# Side-chain changes in a minibinder against a DUF6036 protein

The target was a bacterial DUF6036 domain-containing protein, possibly a single domain of it, and the binder was an 85-residue helical miniprotein. Nothing was tested at the bench: all structures and all effects on binding came from computation.

Target sequence: MIYEDILREFELQQVRYVVVGGVAVNLYGYARLTVDLDVMIDLAEENLFKVVSIMDRLGYKPRVPVKPGEIISPAKRNEWIEKKGAVVFTFVHLDRPYRHLDIFLNNPIDFEKTYSRSKIFQVGNVKIRVASIEDLIAMKQVSKRPRDLEDIGQLQKLNELIRAGKNTDDS

Starting binder: SYLREALRRLFDQMYKYADDHPNSEFFRNMLDKLKDNLDDEEGFSKAMKEIYEELEEKIEKGDPEFVRFIKLLFQLELRWYAARQ

Backbone model:
């Protein structure tokens, strides 16, 4: 799997994260063309320090010309949001630039609740912590882009299918 | 299950992509290798690793068409593992 390096290190270093976006919806069975790894993370200083350290070791650099450690500063994150309209901070792999880690600069929904409701998927040799379908829907309701409205309908259908299969298995 | 149906549709989409592309034989051979390993987790994982390595070499040479195929492969890999949960 393309992002095995990141996800293995996040597990080993106990990084607090939840995978969202295209990877998450694909794991639930909704087709989205992507290679980006989109995450909500705990924006606490100690957690961000782990992420920055891991990404540097794995050969990722910020897409924009800033020092990677600047994401740790709440003041810098707020400046990027307010003055540049930034939504995510992107790390790009130096040798394989189609590999992107996107981190929300301001989490669109509550991190702790999303983390507590998250689901674990086994993908090859790594576990992936993924937002619940309900939380993925909630995130898209916040953004309200036309594509997000279509995604909401499909995710609601998938959630119904999962609930129906789970009830059958419980009998 | 719905995931197995979604996986089948993704394979069909990827074969169509291969047929519409100048490197059709190259892409089809990769898809055939994955299809031959659908019931063998160790074989599928090994095939995926080899395919990524081969495609990444093409991208380093500046062939952006292979990025789209990697995106499709990534979706297929995620769908395949999800269907086995």
């Amino acid at each position: 799997m393309i992002y095995e390096d990141i996800l293995r290190e996040f597990e080993l270093q106990q990084v607090r994260y939840v995978v969202v976006g295209g990877v998450a919806v694909n794991l639930y069975g909704y087709a989205r063309l992507t290679v980006d790894l989109d995450v909500m993370i705990d924006l606490a200083e100690e957690n961000l320090f782990k992420v920055v350290s891991i990404m540097d070791r794995l050969g990722y650099k910020p897409r924009v010309p800033v020092k990677p450690g600047e994401i740790i500063s709440p003041a810098k994150r707020n400046e990027w949001i307010e003055k540049k309209g930034a939504v995510v901070f992107t790390f790009v792999h130096l040798d394989r630039p189609y590999r992107h880690l996107d981190i929300f600069l301001n989490n669109p929904i509550d991190f702790e609740k999303t983390y507590s409701r998250s689901k674990i998927f086994q993908v090859g040799n790594v576990k992936i912590r993924v937002a619940s379908i309900e939380d993925l829907i909630a995130m898209k309701q916040v953004s309200k882009r036309p594509r997000d409205l279509e995604d909401i309908g499909q995710l609601q259908k998938l959630n119904e299918l999962i609930r129906a299969g789970k009830n059958t298995d419980d009998s | 299950s719905y995931l197995r149906e979604a996986l089948r549709r993704l394979f069909d989409q990827m074969y169509k992509y291969a047929d519409d592309h100048p490197n059709s034989e190259f892409f089809r051979n990769m898809l055939d290798k994955l299809k031959d390993n659908l019931d063998d987790e160790e074989g599928f994982s090994k095939a995926m690793k080899e395919i990524y390595e081969e495609l990444e070499e093409k991208i380093e040479k500046g062939d952006p068409e292979f990025v789209r195929f990697i995106k499709l492969l990534f979706q297929l890999e995620l769908r395949w593992y999800a269907a086995r949960q």

The site on the target included the N-terminal residues M1 to Y3, a helix bearing V23, N26, L27 and Y28, and the loop that follows, from G29 to V35. It was flanked by R96 to H100 and by F121 to G124.

In the starting model, the binder's helix 4 supplied most of the interface, with F74 and L78 against largely nonpolar target side chains. Helix 3 presented E56 to the target's R96, Y98 and R99, while Y2 of helix 1 reached the target's Y28. Each variant was built on the current lead, initially this starting design, and compared with it.

## Helix 4 and the target's N-terminus

Variant Y2L/L3A/K71R/E77L showed a large loss in predicted affinity. Binder Y2 had hydrogen-bonded to the backbone of target Y28 and rested against L158 and I162, whereas leucine held no lasting contact, nor did A3. R71 only grazed target V35, Y98 and H100, where lysine had lain against L33 and V35. L77 still touched target M1 but could not keep glutamate's hydrogen bond to its backbone. The loss could not be assigned to any one change.

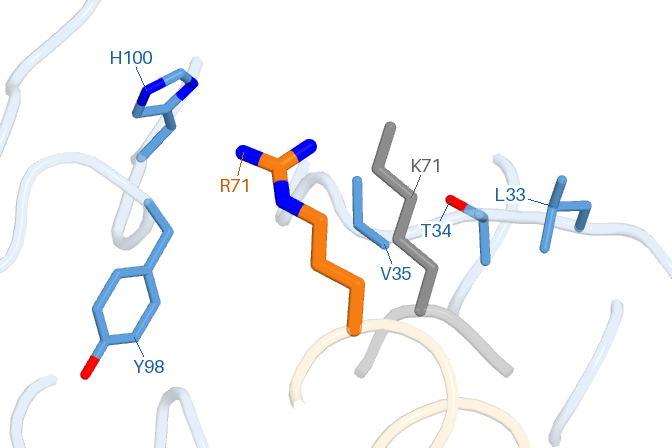
K71R is shown near target L33, V35, Y98 and H100, with the old side chain gray, the new one orange and target residues blue. Throughout, dashed lines are the polar contacts of just the one model drawn; only those that persist from model to model count as bonds in the text.

The E77A variant was predicted to engage the target less strongly than the current lead. In helix 4, E77 had both touched target M1 and accepted a hydrogen bond from its backbone, and alanine did neither. A carboxylate suits the exposed backbone at the start of a chain, so losing this pairing was a plausible cause.

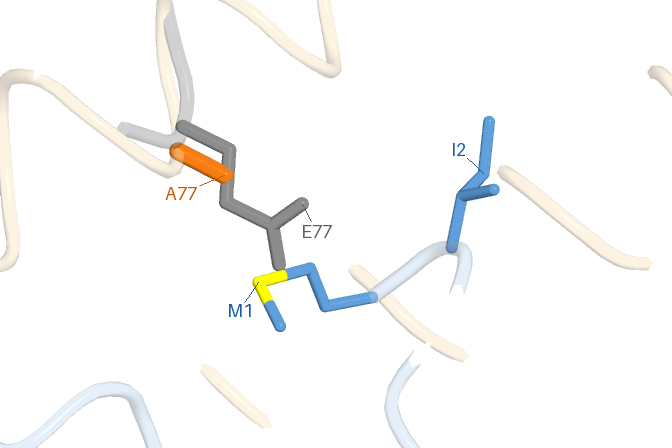
E77A is shown beside target M1 and I2.

K71Q/L72V/F74H/Y81F made the binder worse at binding the target in the model. Binder F74 had spanned target M1, I2, Y3, V23 and V35, but the smaller, more polar histidine lost both valines. Q71 kept V35 and gave up L33, which V72 now only brushed. F81 met target V123 and G124 just as tyrosine had. Thinner coverage of nonpolar surface may have accounted for the loss.

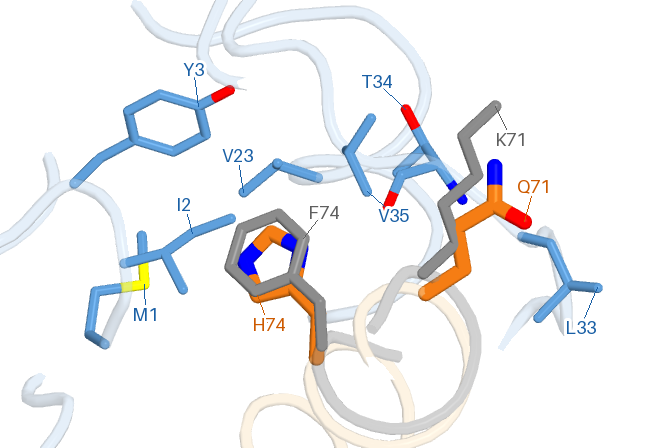
F74H and K71Q are shown with target M1, I2, Y3, V23, L33 and V35.

Y52M/E56K/E77D/L78Q appeared to compromise predicted binding severely. Binder E56 had formed salt bridges with target R96 and R99, and lysine, which shares their positive charge, formed neither. Q78 gained a hydrogen bond to target N26 but lost leucine's contact with L27, putting an amide into a mostly greasy patch. D77 bonded to the backbone of target I2 instead of M1, and M52 largely withdrew from I2. The charge reversal and the polar residue at 78 were both suspects.

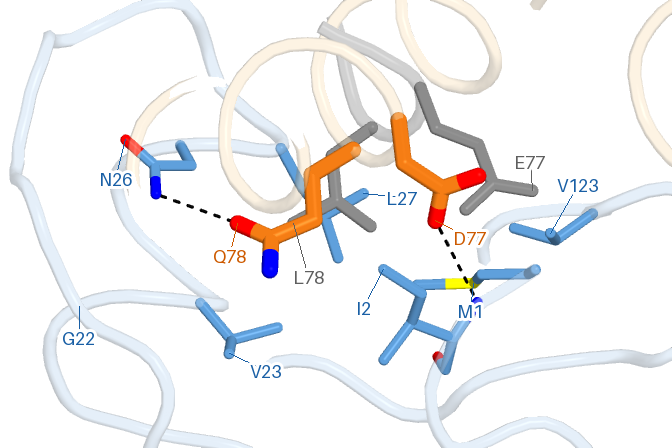
L78Q and E77D are shown among target M1, I2, V23, N26 and L27.

The F74L/E77F/Y81V/Q85S variant was computed to be a worse binder than the current lead. L74 reached target M1, T34 and V35 but no longer I2, Y3 or V23. F77 touched M1 without a hydrogen bond. V81 kept target V123 and traded G124 for L27 and F121, while S85 lost the bond that glutamine had made to the backbone of Q122. The missing backbone bonds may have contributed, though neither was isolated here.

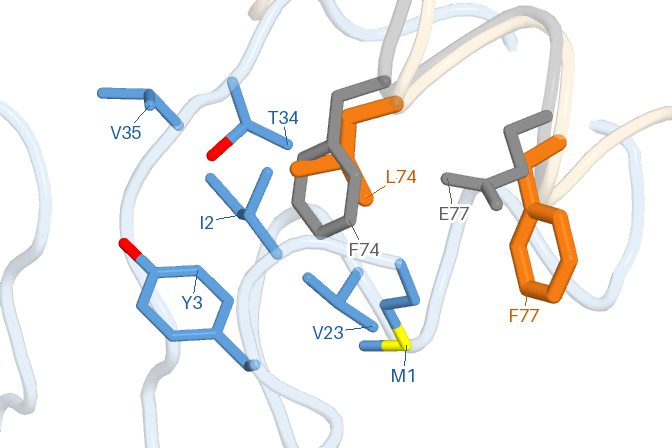
F74L and E77F are shown with target M1, I2, Y3, V23, T34 and V35.

## The R96 loop, L33 and M1

After E56N, predicted affinity was about the same, and the change was not kept. Asparagine in helix 3 gave up the salt bridges to target R96 and R99, yet still touched R96 and hydrogen-bonded to Y98. This suggested that a neutral polar group was enough here, perhaps because water competes with exposed salt bridges.

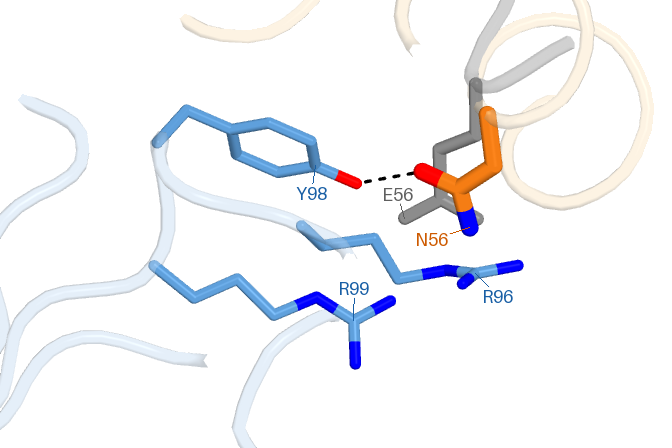
E56N is shown facing target R96, Y98 and R99.

Variant L72Y brought a gain in predicted affinity and became the current lead. Both leucine and tyrosine at this helix 4 position lay against target L33, and binder A82 newly reached target F121. The broad ring may have covered L33 better, but the contacts alone did not establish why it helped.

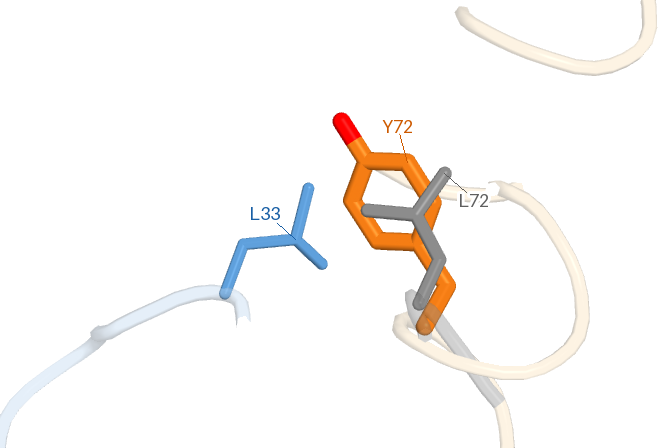
L72Y is shown against target L33.

The E77M variant was modelled as engaging the target far less strongly than the current lead. Methionine stayed in touch with target M1 but lost the backbone hydrogen bond. Binder F74 also parted from M1, and A82 from target F121. Together with E77A, this implied that nonpolar contact could not stand in for glutamate's polar group.

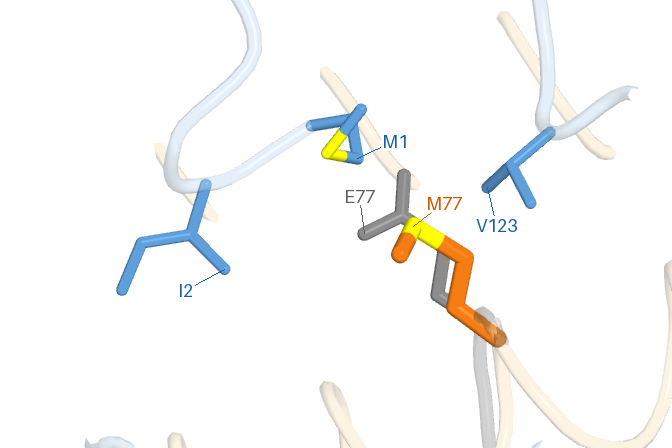
E77M is shown near target M1, I2 and V123.

## Around N26 and the G29 loop

L3M/Q85T made the binder bind worse, according to the prediction. In helix 1, M3 settled against target Y28 and G29, which leucine had only skimmed. At the binder's C-terminus, the shorter T85 lost glutamine's hydrogen bond to the backbone of target Q122 and kept no regular contact. That loss may have outweighed the added packing, although the two changes were not separated.

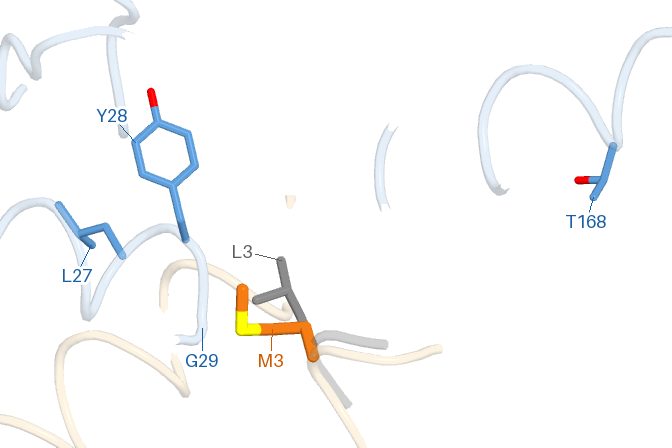
L3M is shown beside target L27, Y28 and G29.

R79L appeared neutral for predicted binding, so the lead stayed as it was. Binder R79 had hydrogen-bonded to target N26 and the backbone of Y30, and had lain against G29. Leucine made only glancing contact with N26 and G29, while binder K71 left target L33 and T34 and formed a salt bridge with D36. Arginine's hydrogen bonds were apparently dispensable.

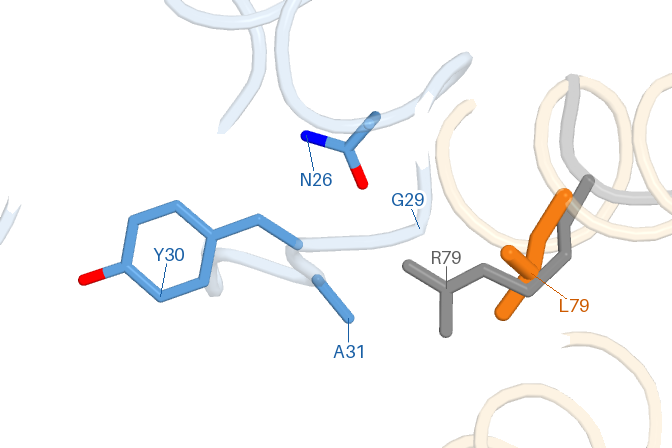
R79L is shown with target N26, G29, Y30 and A31.

The L3E/R9Y/E60S/I70V variant was predicted to be a worse binder than the current lead. Binder positions 3, 9 and 60 had little or no target contact before or after, and V70 met target Y98 as isoleucine had. The unchanged binder Y2, however, lost its hold on target Y28, L158 and I162. This hinted at an indirect disturbance of helix 1, which the changed residues' own contacts did not explain.

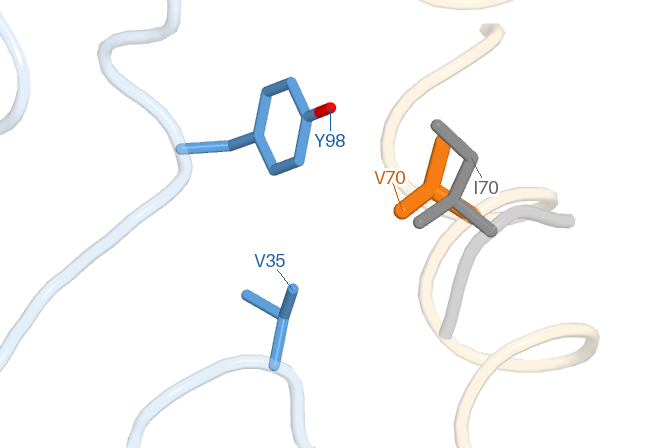
I70V is shown near target V35 and Y98.

After I70A/Q75Y, computed affinity was much lower. A70 no longer reached target Y98. Binder Q75 had hydrogen-bonded to target N26 and the backbone of R32, whereas tyrosine spread across G22, V23, N26, T34 and V35 and bonded to the backbone from T34 to D36. Binder K71 lost target L33 and T34. A richer set of contacts thus did not guarantee a better prediction, perhaps because the ring crowded the loop or because alanine left a gap beside Y98.

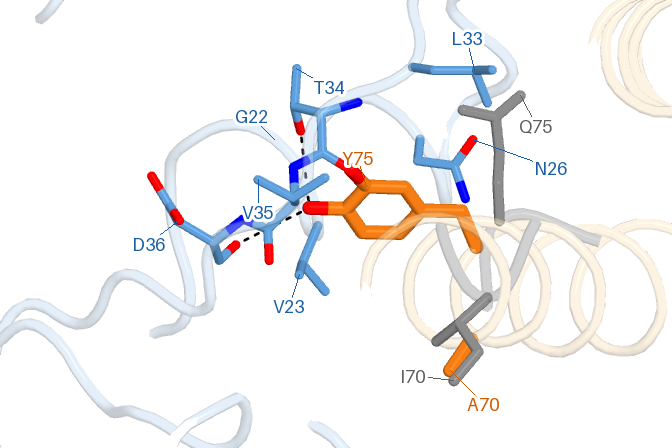
Q75Y and I70A are shown with target G22, V23, N26 and L33 to D36.

Variant Y2R/Q75L/R79L/Y81F gave a gain in predicted affinity, and all four changes passed into the current lead. R2 kept tyrosine's bond to the backbone of target Y28, and F81 kept V123 and G124. L75 exchanged glutamine's hydrogen bonds for nonpolar contact with target V23, L33 and T34, while L79 rested against N26.

The binder also shifted on the target, bringing helix 1 onto the loop: binder A6 met target G29, L10 met L33, and Q13 bonded to the backbone of A31. A more hydrophobic helix 4 may have encouraged this fit, but no single change could be credited, and R79L alone had been neutral.

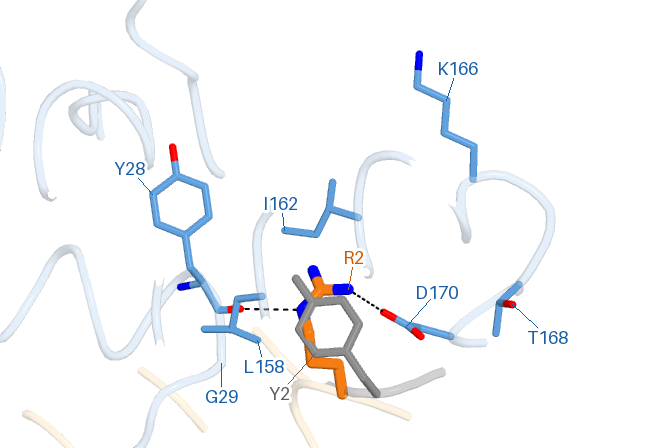
Y2R is shown with target Y28, G29, L158 and I162.

The L79S variant was expected to engage the target much less strongly than the current lead. Serine lost leucine's contact with target N26. Further off, binder E77 lost its bond to target M1, L78 parted from M1, and Q85 from Q122. Since arginine and leucine had performed alike, position 79 seemed to need enough bulk to reach N26. Serine's weaker preference for helices may also have mattered.

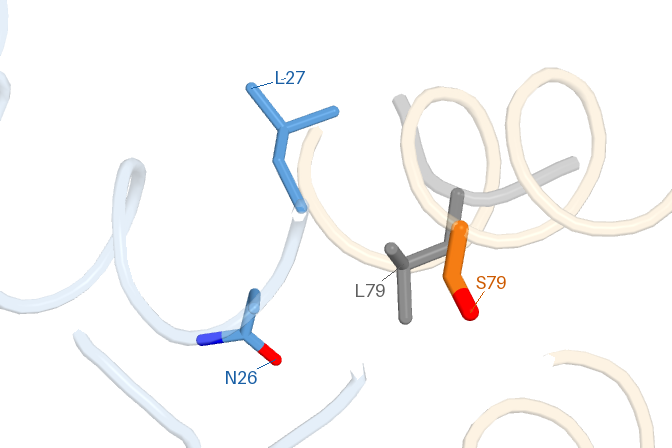
L79S is shown beside target N26 and L27.

## Helices 1, 3 and 4 at the flanking loops

A6V/E60D made the binder bind better in the model, and this variant became the current lead. In helix 1, valine kept alanine's contact with target G29 and extended to A31, which binder R9 and L10 now also touched. In helix 3, D60 formed a salt bridge with target R96, where glutamate had held no stable contact in the preceding lead. Closer packing against small loop residues, the new charge pair, or both could have produced the gain.

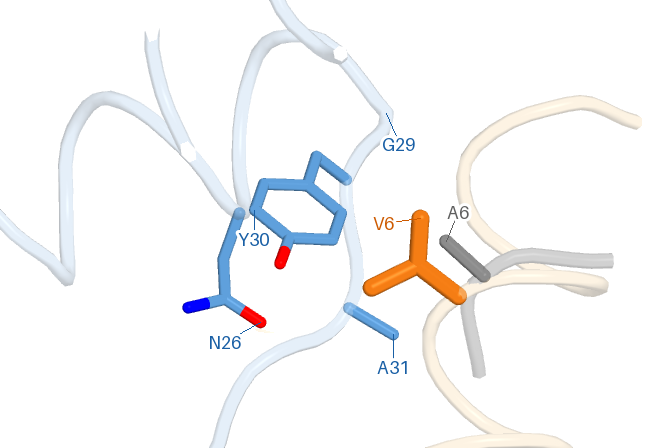
A6V is shown against target N26, G29, Y30 and A31.

K71Q/F74L appeared to compromise predicted binding. Binder K71 had lain against target V35 and Y98 and hydrogen-bonded to H100, but glutamine kept only V35. F74, by then seated against target I2, Y98 and R99, gave way to a leucine that touched M1 and T34. The binder moved, and its R2, L3 and V6 lost contacts with target L27 and G29. Releasing the Y98 region may have unsettled the wider fit.

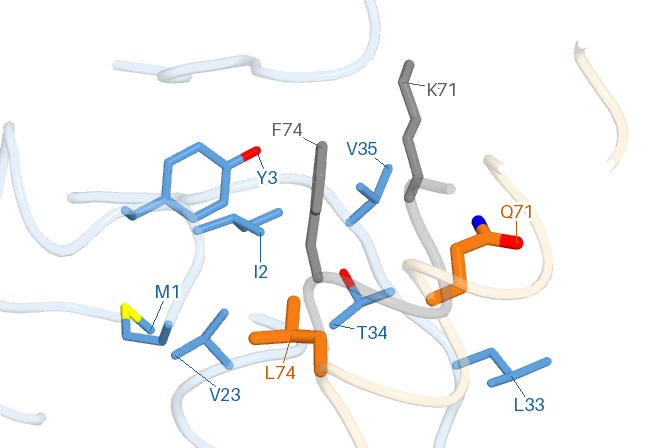
F74L and K71Q are shown with target M1, I2, T34 and V35.

The variant with K71Q alone was computed to be a far worse binder than the current lead. Glutamine again lost target Y98 and H100, and the binder again shifted, shedding the same helix 1 contacts. Lysine's long chain and terminal amine seemed well matched to lying along Y98 while bonding to H100. This change was sufficient for a large predicted loss, so the milder result of the pair could not be blamed on F74L.

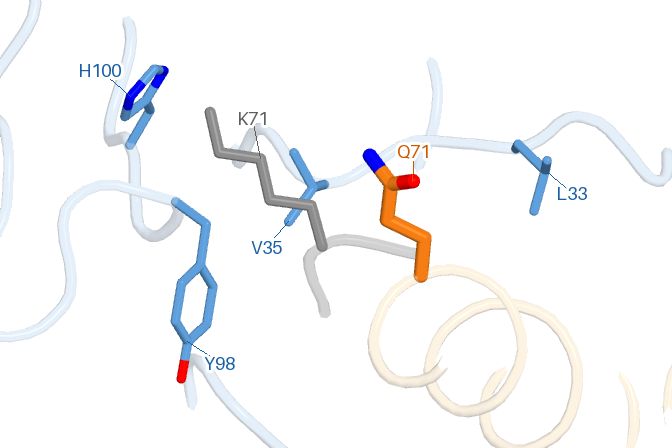
K71Q is shown with target L33, V35, Y98 and H100.

After R2Y/R9K/Q13K/F74M, modelled affinity was lower. Y2 bonded to the backbone of target L27 instead of Y28, K9 kept A31, and M74 retained phenylalanine's partners while adding Y3. K13 touched target A31 and L33 but lost glutamine's hydrogen bonds to their backbone, and binder L10 and M14 left L33. An amide can both donate and accept hydrogen bonds, while lysine can only donate, so a looser grip on this loop was one reasonable explanation.

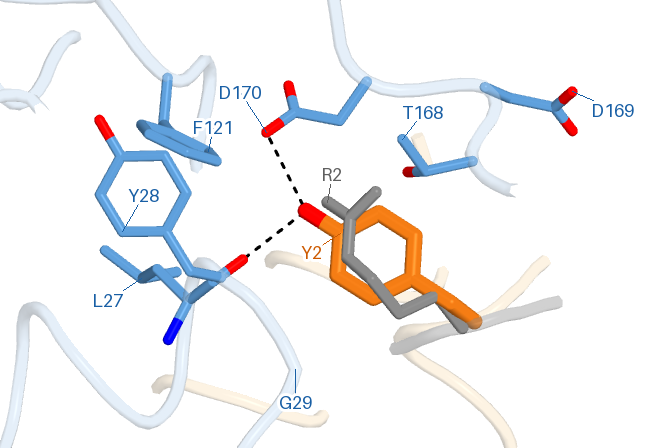
R2Y is shown near target L27, Y28 and G29.

## The resulting interface

The best design carried Y2R/A6V/E60D/L72Y/Q75L/R79L/Y81F. It was predicted to bind far better than the starting design, with a confidently modelled interface.

Final binder: SRLREVLRRLFDQMYKYADDHPNSEFFRNMLDKLKDNLDDEEGFSKAMKEIYEELEEKIDKGDPEFVRFIKYLFLLELLWFAARQ

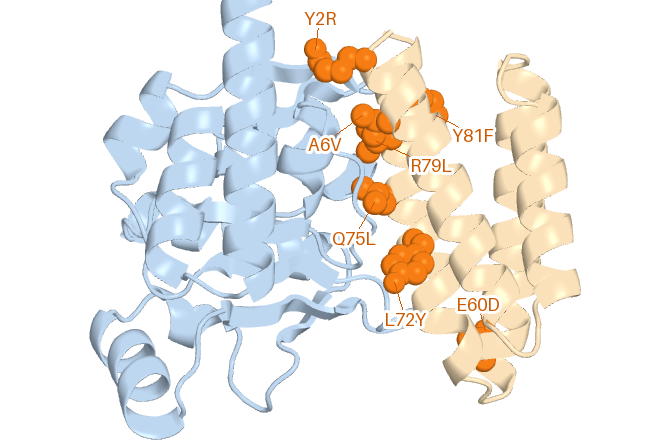
The whole final complex is shown with the target pale blue, the binder pale orange and the side chains that differ from the start as orange spheres.

The predictions favored a largely hydrophobic helix 4, with Y72 and L75 over target L33 and T34, F74 against I2, Y98 and R99, L78 against V23 and L27, and F81 at V123. Single changes gave the clearest guidance: tyrosine over leucine at binder position 72, lysine at 71 to reach target Y98 and H100, and a sizeable side chain at 79 beside N26. Glutamate was preferred at 77, although in the final model it touched target M1 without the earlier hydrogen bond.

Support for the flanks came mostly from combined changes. On helix 1, the favored design placed V6 and L10 along the target's G29 to L33 loop, with R2 and Q13 bonding to target backbone. On helix 3, it faced target R96 with acidic E56 and D60, though asparagine had been tolerated at 56.

The predictions argued against glutamine at binder position 71, alanine or methionine at 77, and serine at 79. Lysine at 56 or 13, glutamine at 78, and the pairing of alanine at 70 with tyrosine at 75 also warranted caution, but each appeared only among other changes or could not be separated.